Designing a minibinder for a Xanthomonadales MPN domain protein

Our target was an MPN domain-containing protein from Xanthomonadales, possibly just one domain of the full protein. The site was a mostly helical surface, where valine, leucine and methionine side chains lay among charged and polar neighbors.

Target sequence: MREDRAIFRALRIVERRAAEHGEAMTDPRVAGQLFRLRLGNELREHFEVAFLDNRHRLLAVERLFSGTIDGATVHVRVVVQRALALNAVAMIVAHNHPSGDATPSTADKAITRELEQVLAMMGMRLLDHMIVTAHDAVSMTALGMTWASGVAGLPTALPSPSPSRTRRRKAG

Starting binder, 66 residues: NEEEEDEEEKEFLLKLFARIKRLSKSMSKKQLRLMLRLYKKNFGDVSPANQDLYDEIAEFIKRKIQ

A model of the two together, with the target as the first chain:
Amino acid sequence: MREDRAIFRALRIVERRAAEHGEAMTDPRVAGQLFRLRLGNELREHFEVAFLDNRHRLLAVERLFSGTIDGATVHVRVVVQRALALNAVAMIVAHNHPSGDATPSTADKAITRELEQVLAMMGMRLLDHMIVTAHDAVSMTALGMTWASGVAGLPTALPSPSPSRTRRRKAG
Amino acid sequence: NEEEEDEEEKEFLLKLFARIKRLSKSMSKKQLRLMLRLYKKNFGDVSPANQDLYDEIAEFIKRKIQ
Repeated sequence: MREDRAIFRALRIVERRAAEHGEAMTDPRVAGQLFRLRLGNELREHFEVAFLDNRHRLLAVERLFSGTIDGATVHVRVVVQRALALNAVAMIVAHNHPSGDATPSTADKAITRELEQVLAMMGMRLLDHMIVTAHDAVSMTALGMTWASGVAGLPTALPSPSPSRTRRRKAG
Repeated sequence: NEEEEDEEEKEFLLKLFARIKRLSKSMSKKQLRLMLRLYKKNFGDVSPANQDLYDEIAEFIKRKIQ
């Protein structure tokens, strides 16, 4: 129908602009809109990856896994294989909850942690894990659940150069 | 075909090795033990044709830990 064609055209425009301008996918509202359009009305769970170059321009969006998304269905090797084939250095991952509840599960947190560790081993970064439904897009980074958020409690990371930071000291 | 799949897997392992060599230079022994654990967990299902290369990468990480 005309509405379906308009939605597909809008999605193509969003993806093209993300391929041209690196800041687009780092905005969780833009990434959330993209993944809601791709996944939000799917009847099964799918896991997708937006692969990014060193300027965070979109290289590709690929649907890598389908079925209940957990540690048994998300194969980190496949994610790394595709990232290397595309020469990606950063990525955003996403999956949908057909239930309509976008709350991250314990399994979602565990998969995110493992991806972060393995990608860091490869000199790559996971920027976000988006959970989408027909009506919602939830950013785990915005909730403080990823290394990109900078919140304490993330797993032991592989090394990165330490930036110099000055923090205020309490007197006395 | 199997020969082509084995060659693609080999190319993947060689790219992985190059990154491990580069990144391991600045890692602590604790970080290298984590790297080895993650390597074995996530990349160990290789074809027989690539088992020797898989093992070479694991031994490289192990030597860095010593």

Every structure and outcome here was computed rather than measured, so experiments might tell a different story.

At the start, the binder's first helix presented Phe12, Leu16 and Arg19 to a surface that included target Leu84 and Met122. Its second helix brought Leu38, Lys41, Asn42 and Phe43 against target residues from Val76 to Val80 and from Glu114 to Met121. A script made each candidate by editing the best binder so far, which I'll call the reference.

1. The first edit was Leu38 to Ile, in the second helix, where leucine rested against target Gln117. When it came to predicted binding, things got worse, and the starting design remained the reference. Isoleucine reached target Val118 and Met121 as well as Gln117, so the contacts did not explain the decline. Its branching near the backbone may have suited the helix less well.

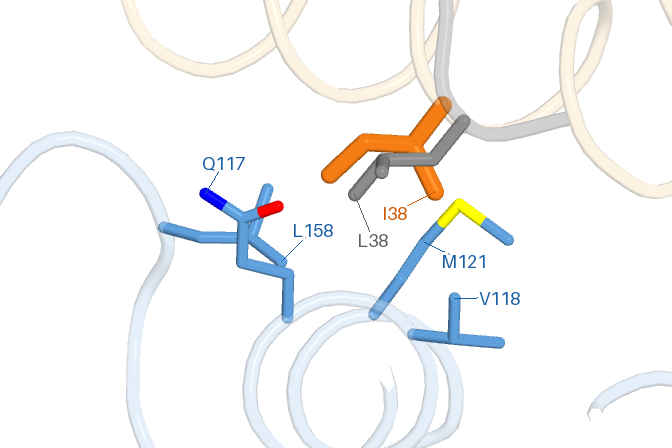
Leu38 to Ile, with the old side chain gray, the new one orange, and target Gln117, Val118, Met121 and Leu158 blue. In every panel, a dashed line is a polar contact in that particular model; only those that persist from model to model count as bonds in the text.

2. Next came Met27 to Phe, at a loop position that touched target Leu158 and Pro159. For this binder, the edit helped predicted binding, and the candidate became the reference. The ring only grazed target Ala120 and Met121, but binder Ile20 now met target Met122, and binder Leu38 met target Met121. The benefit may therefore have been indirect, through how the helices settled.

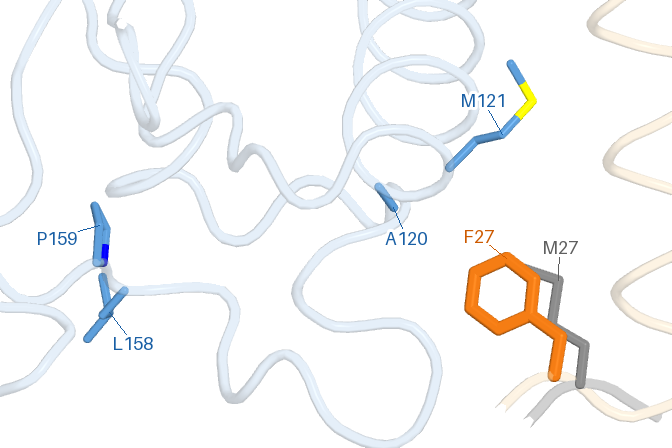
Met27 to Phe, with target Ala120, Met121, Leu158 and Pro159.

3. Phe43 to Asn replaced a second-helix ring that lay against target Arg77, Val80 and Val118. Predicted affinity was far lower than the reference's. The binder could not be placed reliably, plausibly because a small polar amide could not cover that greasy patch.

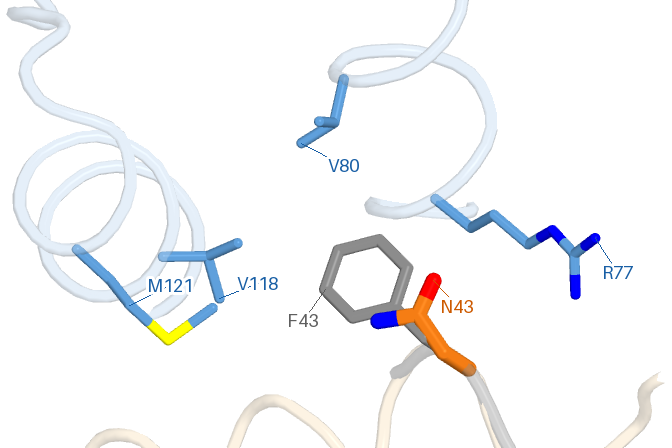
Phe43 to Asn, overlaid on the reference pose, with target Arg77, Val80, Val118 and Met121.

4. This candidate combined Arg19 to Pro with Leu34 to Phe. Arginine had touched target Leu84 and hydrogen-bonded to the Met122 backbone, while the second-helix leucine had brushed target Gln117. The computed call was worse. Proline contacted target Met122, and phenylalanine contacted Gln117 and Leu158. Proline may have distorted the first helix, though neither edit was tested alone.

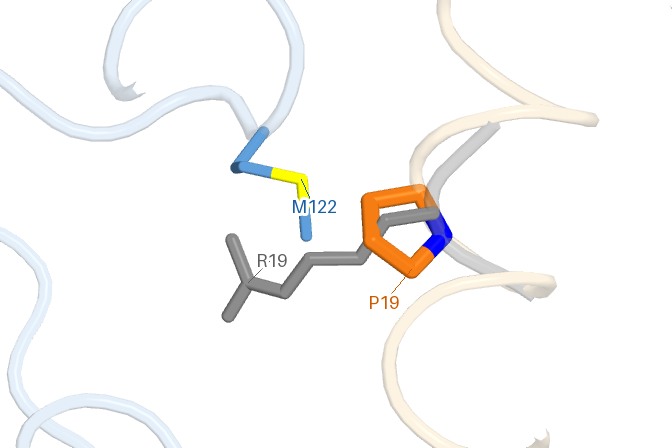
Arg19 to Pro beside target Met122, with the earlier binder overlaid on the new pose.

5. Phe12 to Asp came with Phe43 to Glu. Both rings had touched target Arg77 and Val80, with the first also reaching Gln81 and Leu84, and the second Val118. Now, with this pair, modelled binding got far worse. No dependable arrangement emerged, probably because charged groups were costly to bury where the rings had been.

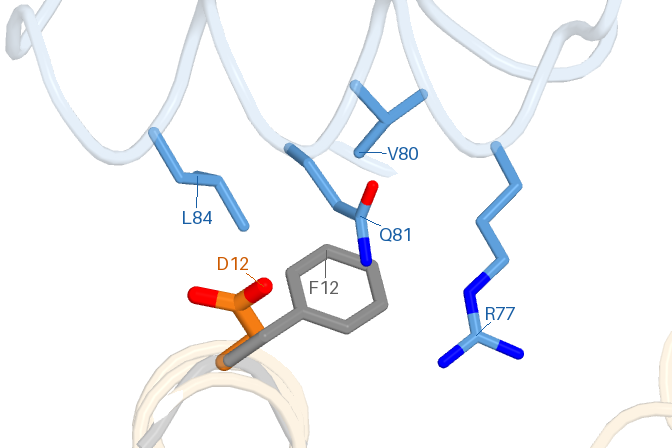
Phe12 to Asp, overlaid on the reference pose, with target Arg77, Val80, Gln81 and Leu84.

6. Leu38 to Asp changed a side chain then nestled against target Gln117, Val118 and Met121. The edit severely hindered predicted binding. The binder's placement became uncertain, and a short, charged side chain was presumably a poor partner for valine and methionine.

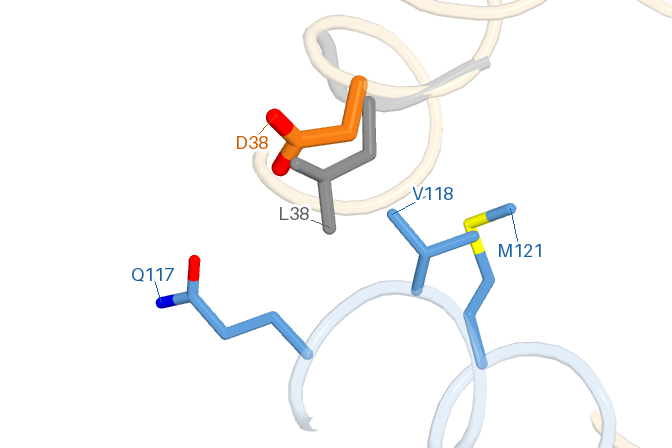
Leu38 to Asp, overlaid on the reference pose, with target Gln117, Val118 and Met121.

7. Arg19 to Met was paired with Met35 to Ile. The arginine had engaged target Leu84 and the Met122 backbone, and the methionine, in the second helix, had leaned on target Met121. Against the reference, computed affinity was much lower. There was no trustworthy complex to inspect, so contacts could not show which edit mattered.

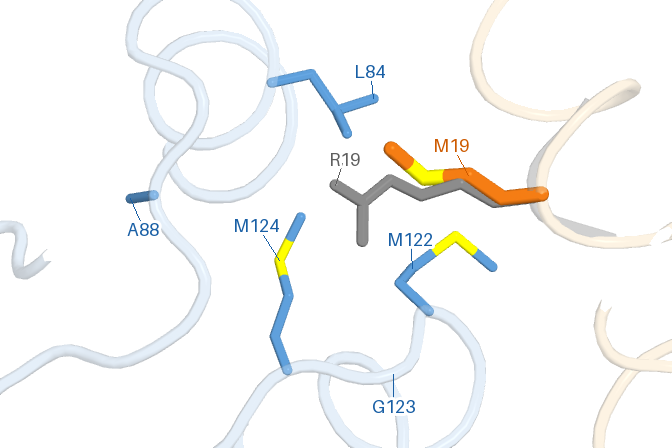
Arg19 to Met, overlaid on the reference pose, with target Leu84, Ala88 and Met122 through Met124.

8. Phe12 to Asn and Arg19 to Val both fell in the first helix. The ring had covered target Arg77, Val80, Gln81 and Leu84, and the arginine had linked Leu84 with the Met122 backbone. The predicted verdict was far worse. No clear binding geometry remained, perhaps because shortening both side chains left that helix too little grip.

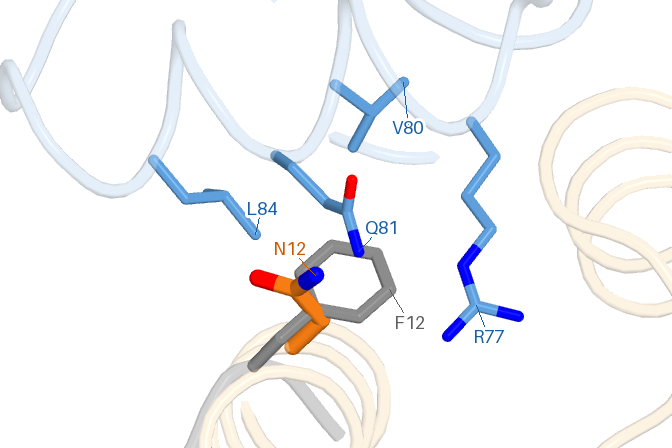
Phe12 to Asn, overlaid on the reference pose, with target Arg77, Val80, Gln81 and Leu84.

9. Phe43 to Ile put a branched hydrocarbon where the ring had met target Arg77, Val80 and Val118. Here, predicted binding to the target got much worse. Isoleucine only skimmed Arg77 and reached neither valine, suggesting that this position needed size and shape as well as hydrophobicity.

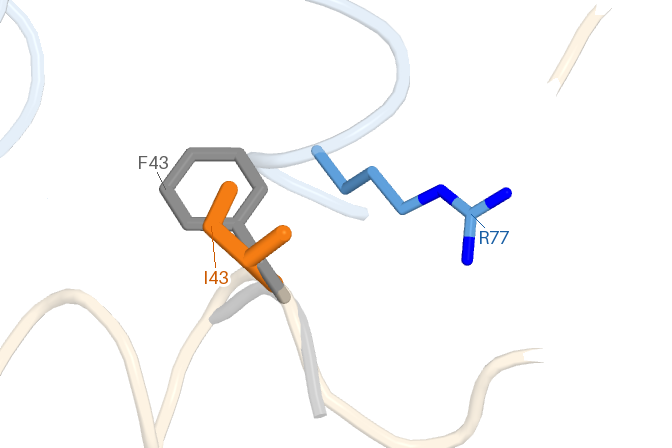
Phe43 to Ile beside target Arg77, with the earlier binder overlaid on the new pose.

10. Asn42 to His came with Asp45 to Lys. Asparagine had touched target Val76 and hydrogen-bonded to Glu114, while the aspartate, in a loop, had bonded through its backbone to target Arg77. Together the edits helped modelled binding, and both entered the reference. Both hydrogen bonds persisted, and histidine lay against target Glu114 and Val118 as well as Val76. That broader fit may have contributed, but this candidate could not separate the edits.

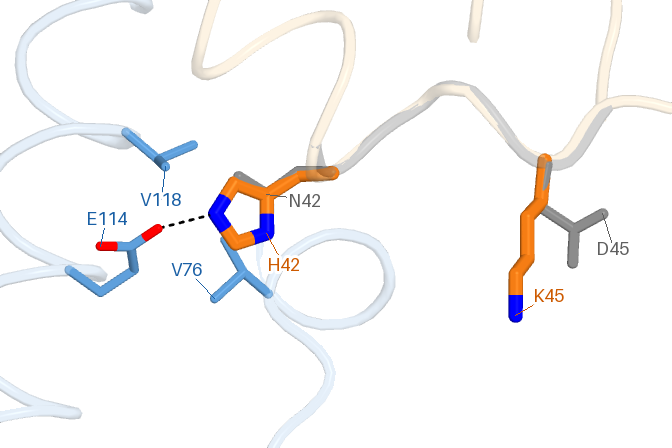
Asn42 to His and Asp45 to Lys, with target Val76, Glu114 and Val118 and the earlier binder overlaid on the new pose.

11. Met35 to Ile now appeared alone, at the position facing target Met121. Expected affinity was similar to the reference's, and the edit was not kept. Isoleucine still touched Met121, although binder Leu23 lost contact with target Gly123. Either hydrophobic side chain apparently served, hinting that candidate 7 had suffered from its other edit or from the combination.

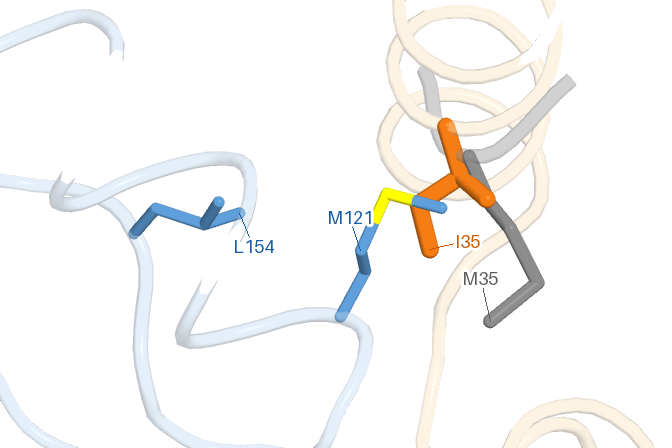
Met35 to Ile, with target Met121 and Leu154.

12. Phe12 to Asn also returned alone, replacing a ring that sat against target Val80, Gln81 and Leu84. The prediction came back worse. Asparagine retained only Gln81, and binder Phe43 lost target Val118. Binder Lys15 gained a hydrogen bond to the target's Leu84 backbone, and binder Arg19 reached target Met124, but these apparently did not repay the lost hydrophobic contact.

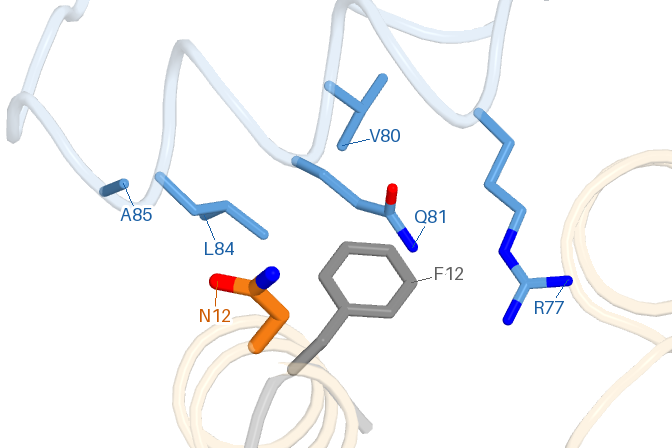
Phe12 to Asn, with target Arg77, Val80, Gln81, Leu84 and Ala85.

13. Arg19 to Gln was combined with Lys25 to Pro. Arginine had touched target Leu84 and Met122 and bonded to the latter's backbone, whereas the lysine, late in the first helix, had no lasting target contact. Predicted binding stayed about where it was, and the reference stood. Glutamine only brushed those residues, and proline made no steady contact, so the arginine's hydrogen bond seemed dispensable in this setting.

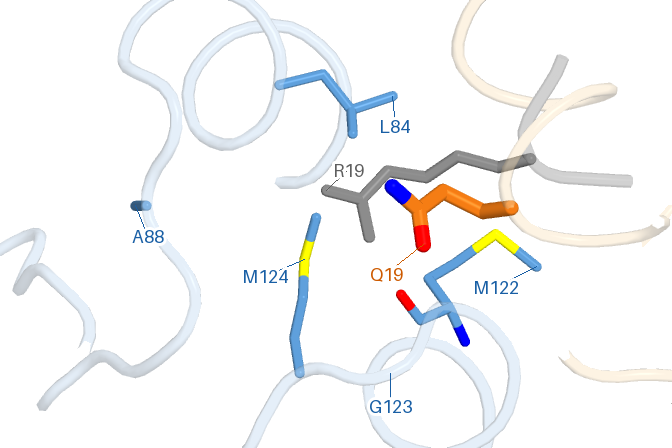
Arg19 to Gln, with target Leu84, Ala88 and Met122 through Met124.

14. Gln31 to Glu and Leu38 to Ile both altered the second helix. Glutamine had no consistent target partner, while leucine touched target Gln117, Val118 and Met121. For this binder, the pair hindered computed binding. Isoleucine kept those partners, glutamate touched target Leu158 and bonded to its backbone, and binder Leu34 gained target Met121. These contacts left the decline unexplained, though it echoed candidate 1.

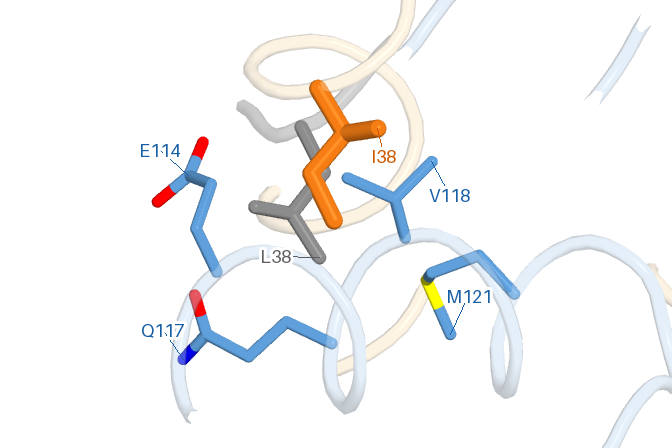
Leu38 to Ile, with target Glu114, Gln117, Val118 and Met121.

15. Lys41 to Tyr changed the second-helix residue that formed a salt bridge with target Glu114. Relative to the reference, predicted affinity was lower. Tyrosine hardly reached the glutamate, and losing the charge pairing was the likely cost.

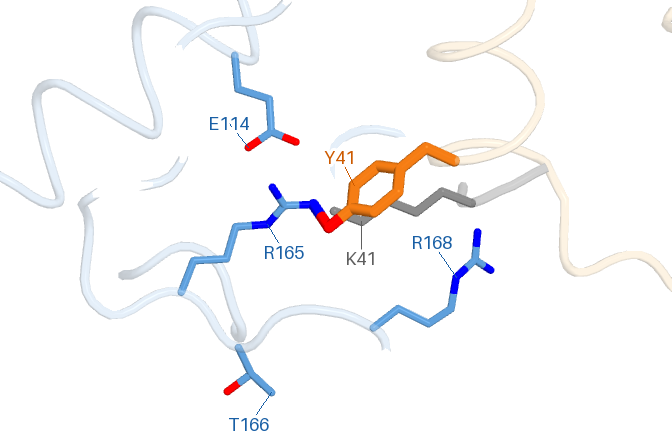
Lys41 to Tyr, with target Glu114, Arg165, Thr166 and Arg168.

16. Phe43 to Leu replaced the ring that by then spanned target Arg77, Val80, Val118 and Met121. The modelled call was far worse. Leucine held only Arg77, and binder Arg19 no longer nestled against target Met122. Like isoleucine, leucine seemed unable to bridge the target's helices as the ring had.

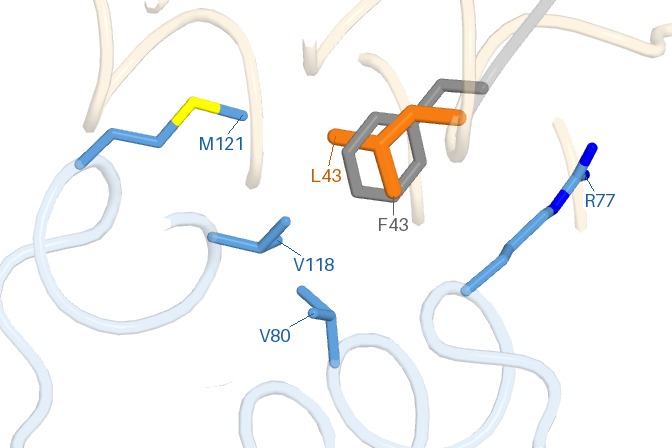
Phe43 to Leu, with target Arg77, Val80, Val118 and Met121.

17. His42 to Trp enlarged a side chain that touched target Val76, Glu114 and Val118 and hydrogen-bonded to Glu114. With this edit, predicted binding got worse. Tryptophan preserved all those interactions, so the contacts offered no explanation, although its bulk may have been awkward to accommodate.

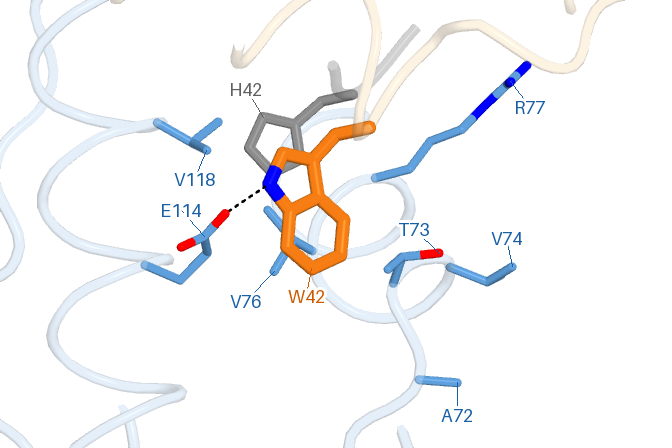
His42 to Trp, with target residues including Val76, Arg77, Glu114 and Val118.

18. His42 to Asn restored the original residue where histidine met target Val76, Glu114 and Val118, leaving binder Lys45 in place. The reversal hindered predicted binding. Asparagine kept the Val76 contact and the Glu114 hydrogen bond but lost the snug fit against Glu114 and Val118. This supported a contribution from histidine itself in candidate 10, probably through that extra packing.

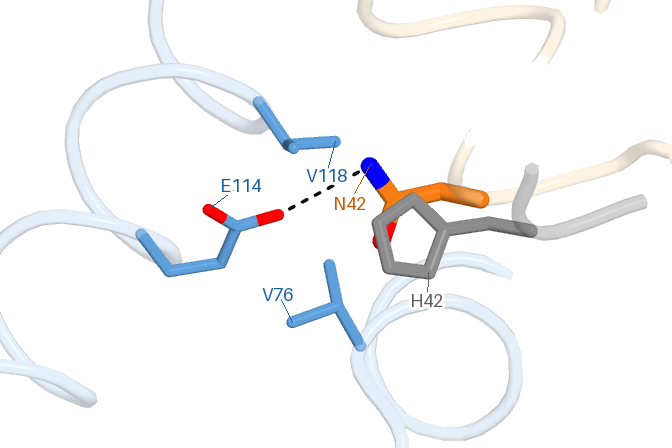
His42 to Asn, with target Val76, Glu114 and Val118.

The best design overall was candidate 10, carrying Met27 to Phe, Asn42 to His and Asp45 to Lys. Its predicted binding was far better than the starting design's, and its interface was modelled with confidence.

Final sequence: NEEEEDEEEKEFLLKLFARIKRLSKSFSKKQLRLMLRLYKKHFGKVSPANQDLYDEIAEFIKRKIQ

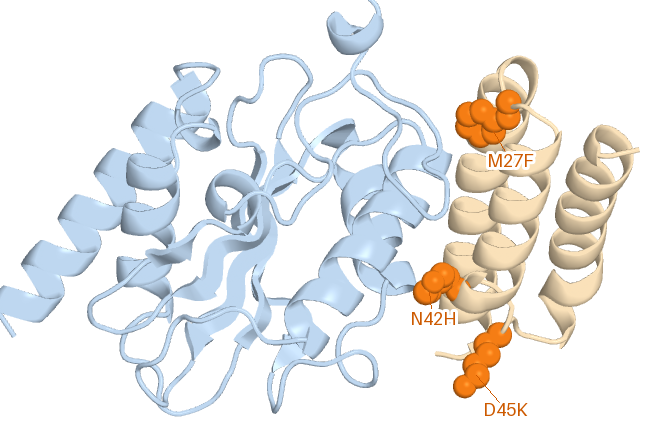
The whole final complex, with the target pale blue, the binder pale orange, and side chains that differ from the start as orange spheres.

So what did this target want from a binder? Above all, the predictions favored phenylalanine at binder position 43, spanning target Arg77, Val80, Val118 and Met121. They also favored phenylalanine at 12, over target Val80 and Leu84, and leucine at 38, against target Val118 and Met121. Beside this hydrophobic center, they preferred a positive lysine at 41 for target Glu114 and a histidine at 42 that both packed and hydrogen-bonded. Phenylalanine at 27 was favored, perhaps indirectly, while the separate value of lysine at 45 remained unknown.

The predictions tolerated isoleucine at binder position 35, and glutamine at 19 alongside proline at 25, although other pairs involving position 19 fared poorly. They argued against smaller side chains at 43, even hydrophobic ones, small polar residues at 12, aspartate or isoleucine at 38, tyrosine at 41, and either asparagine or bulky tryptophan in place of histidine at 42.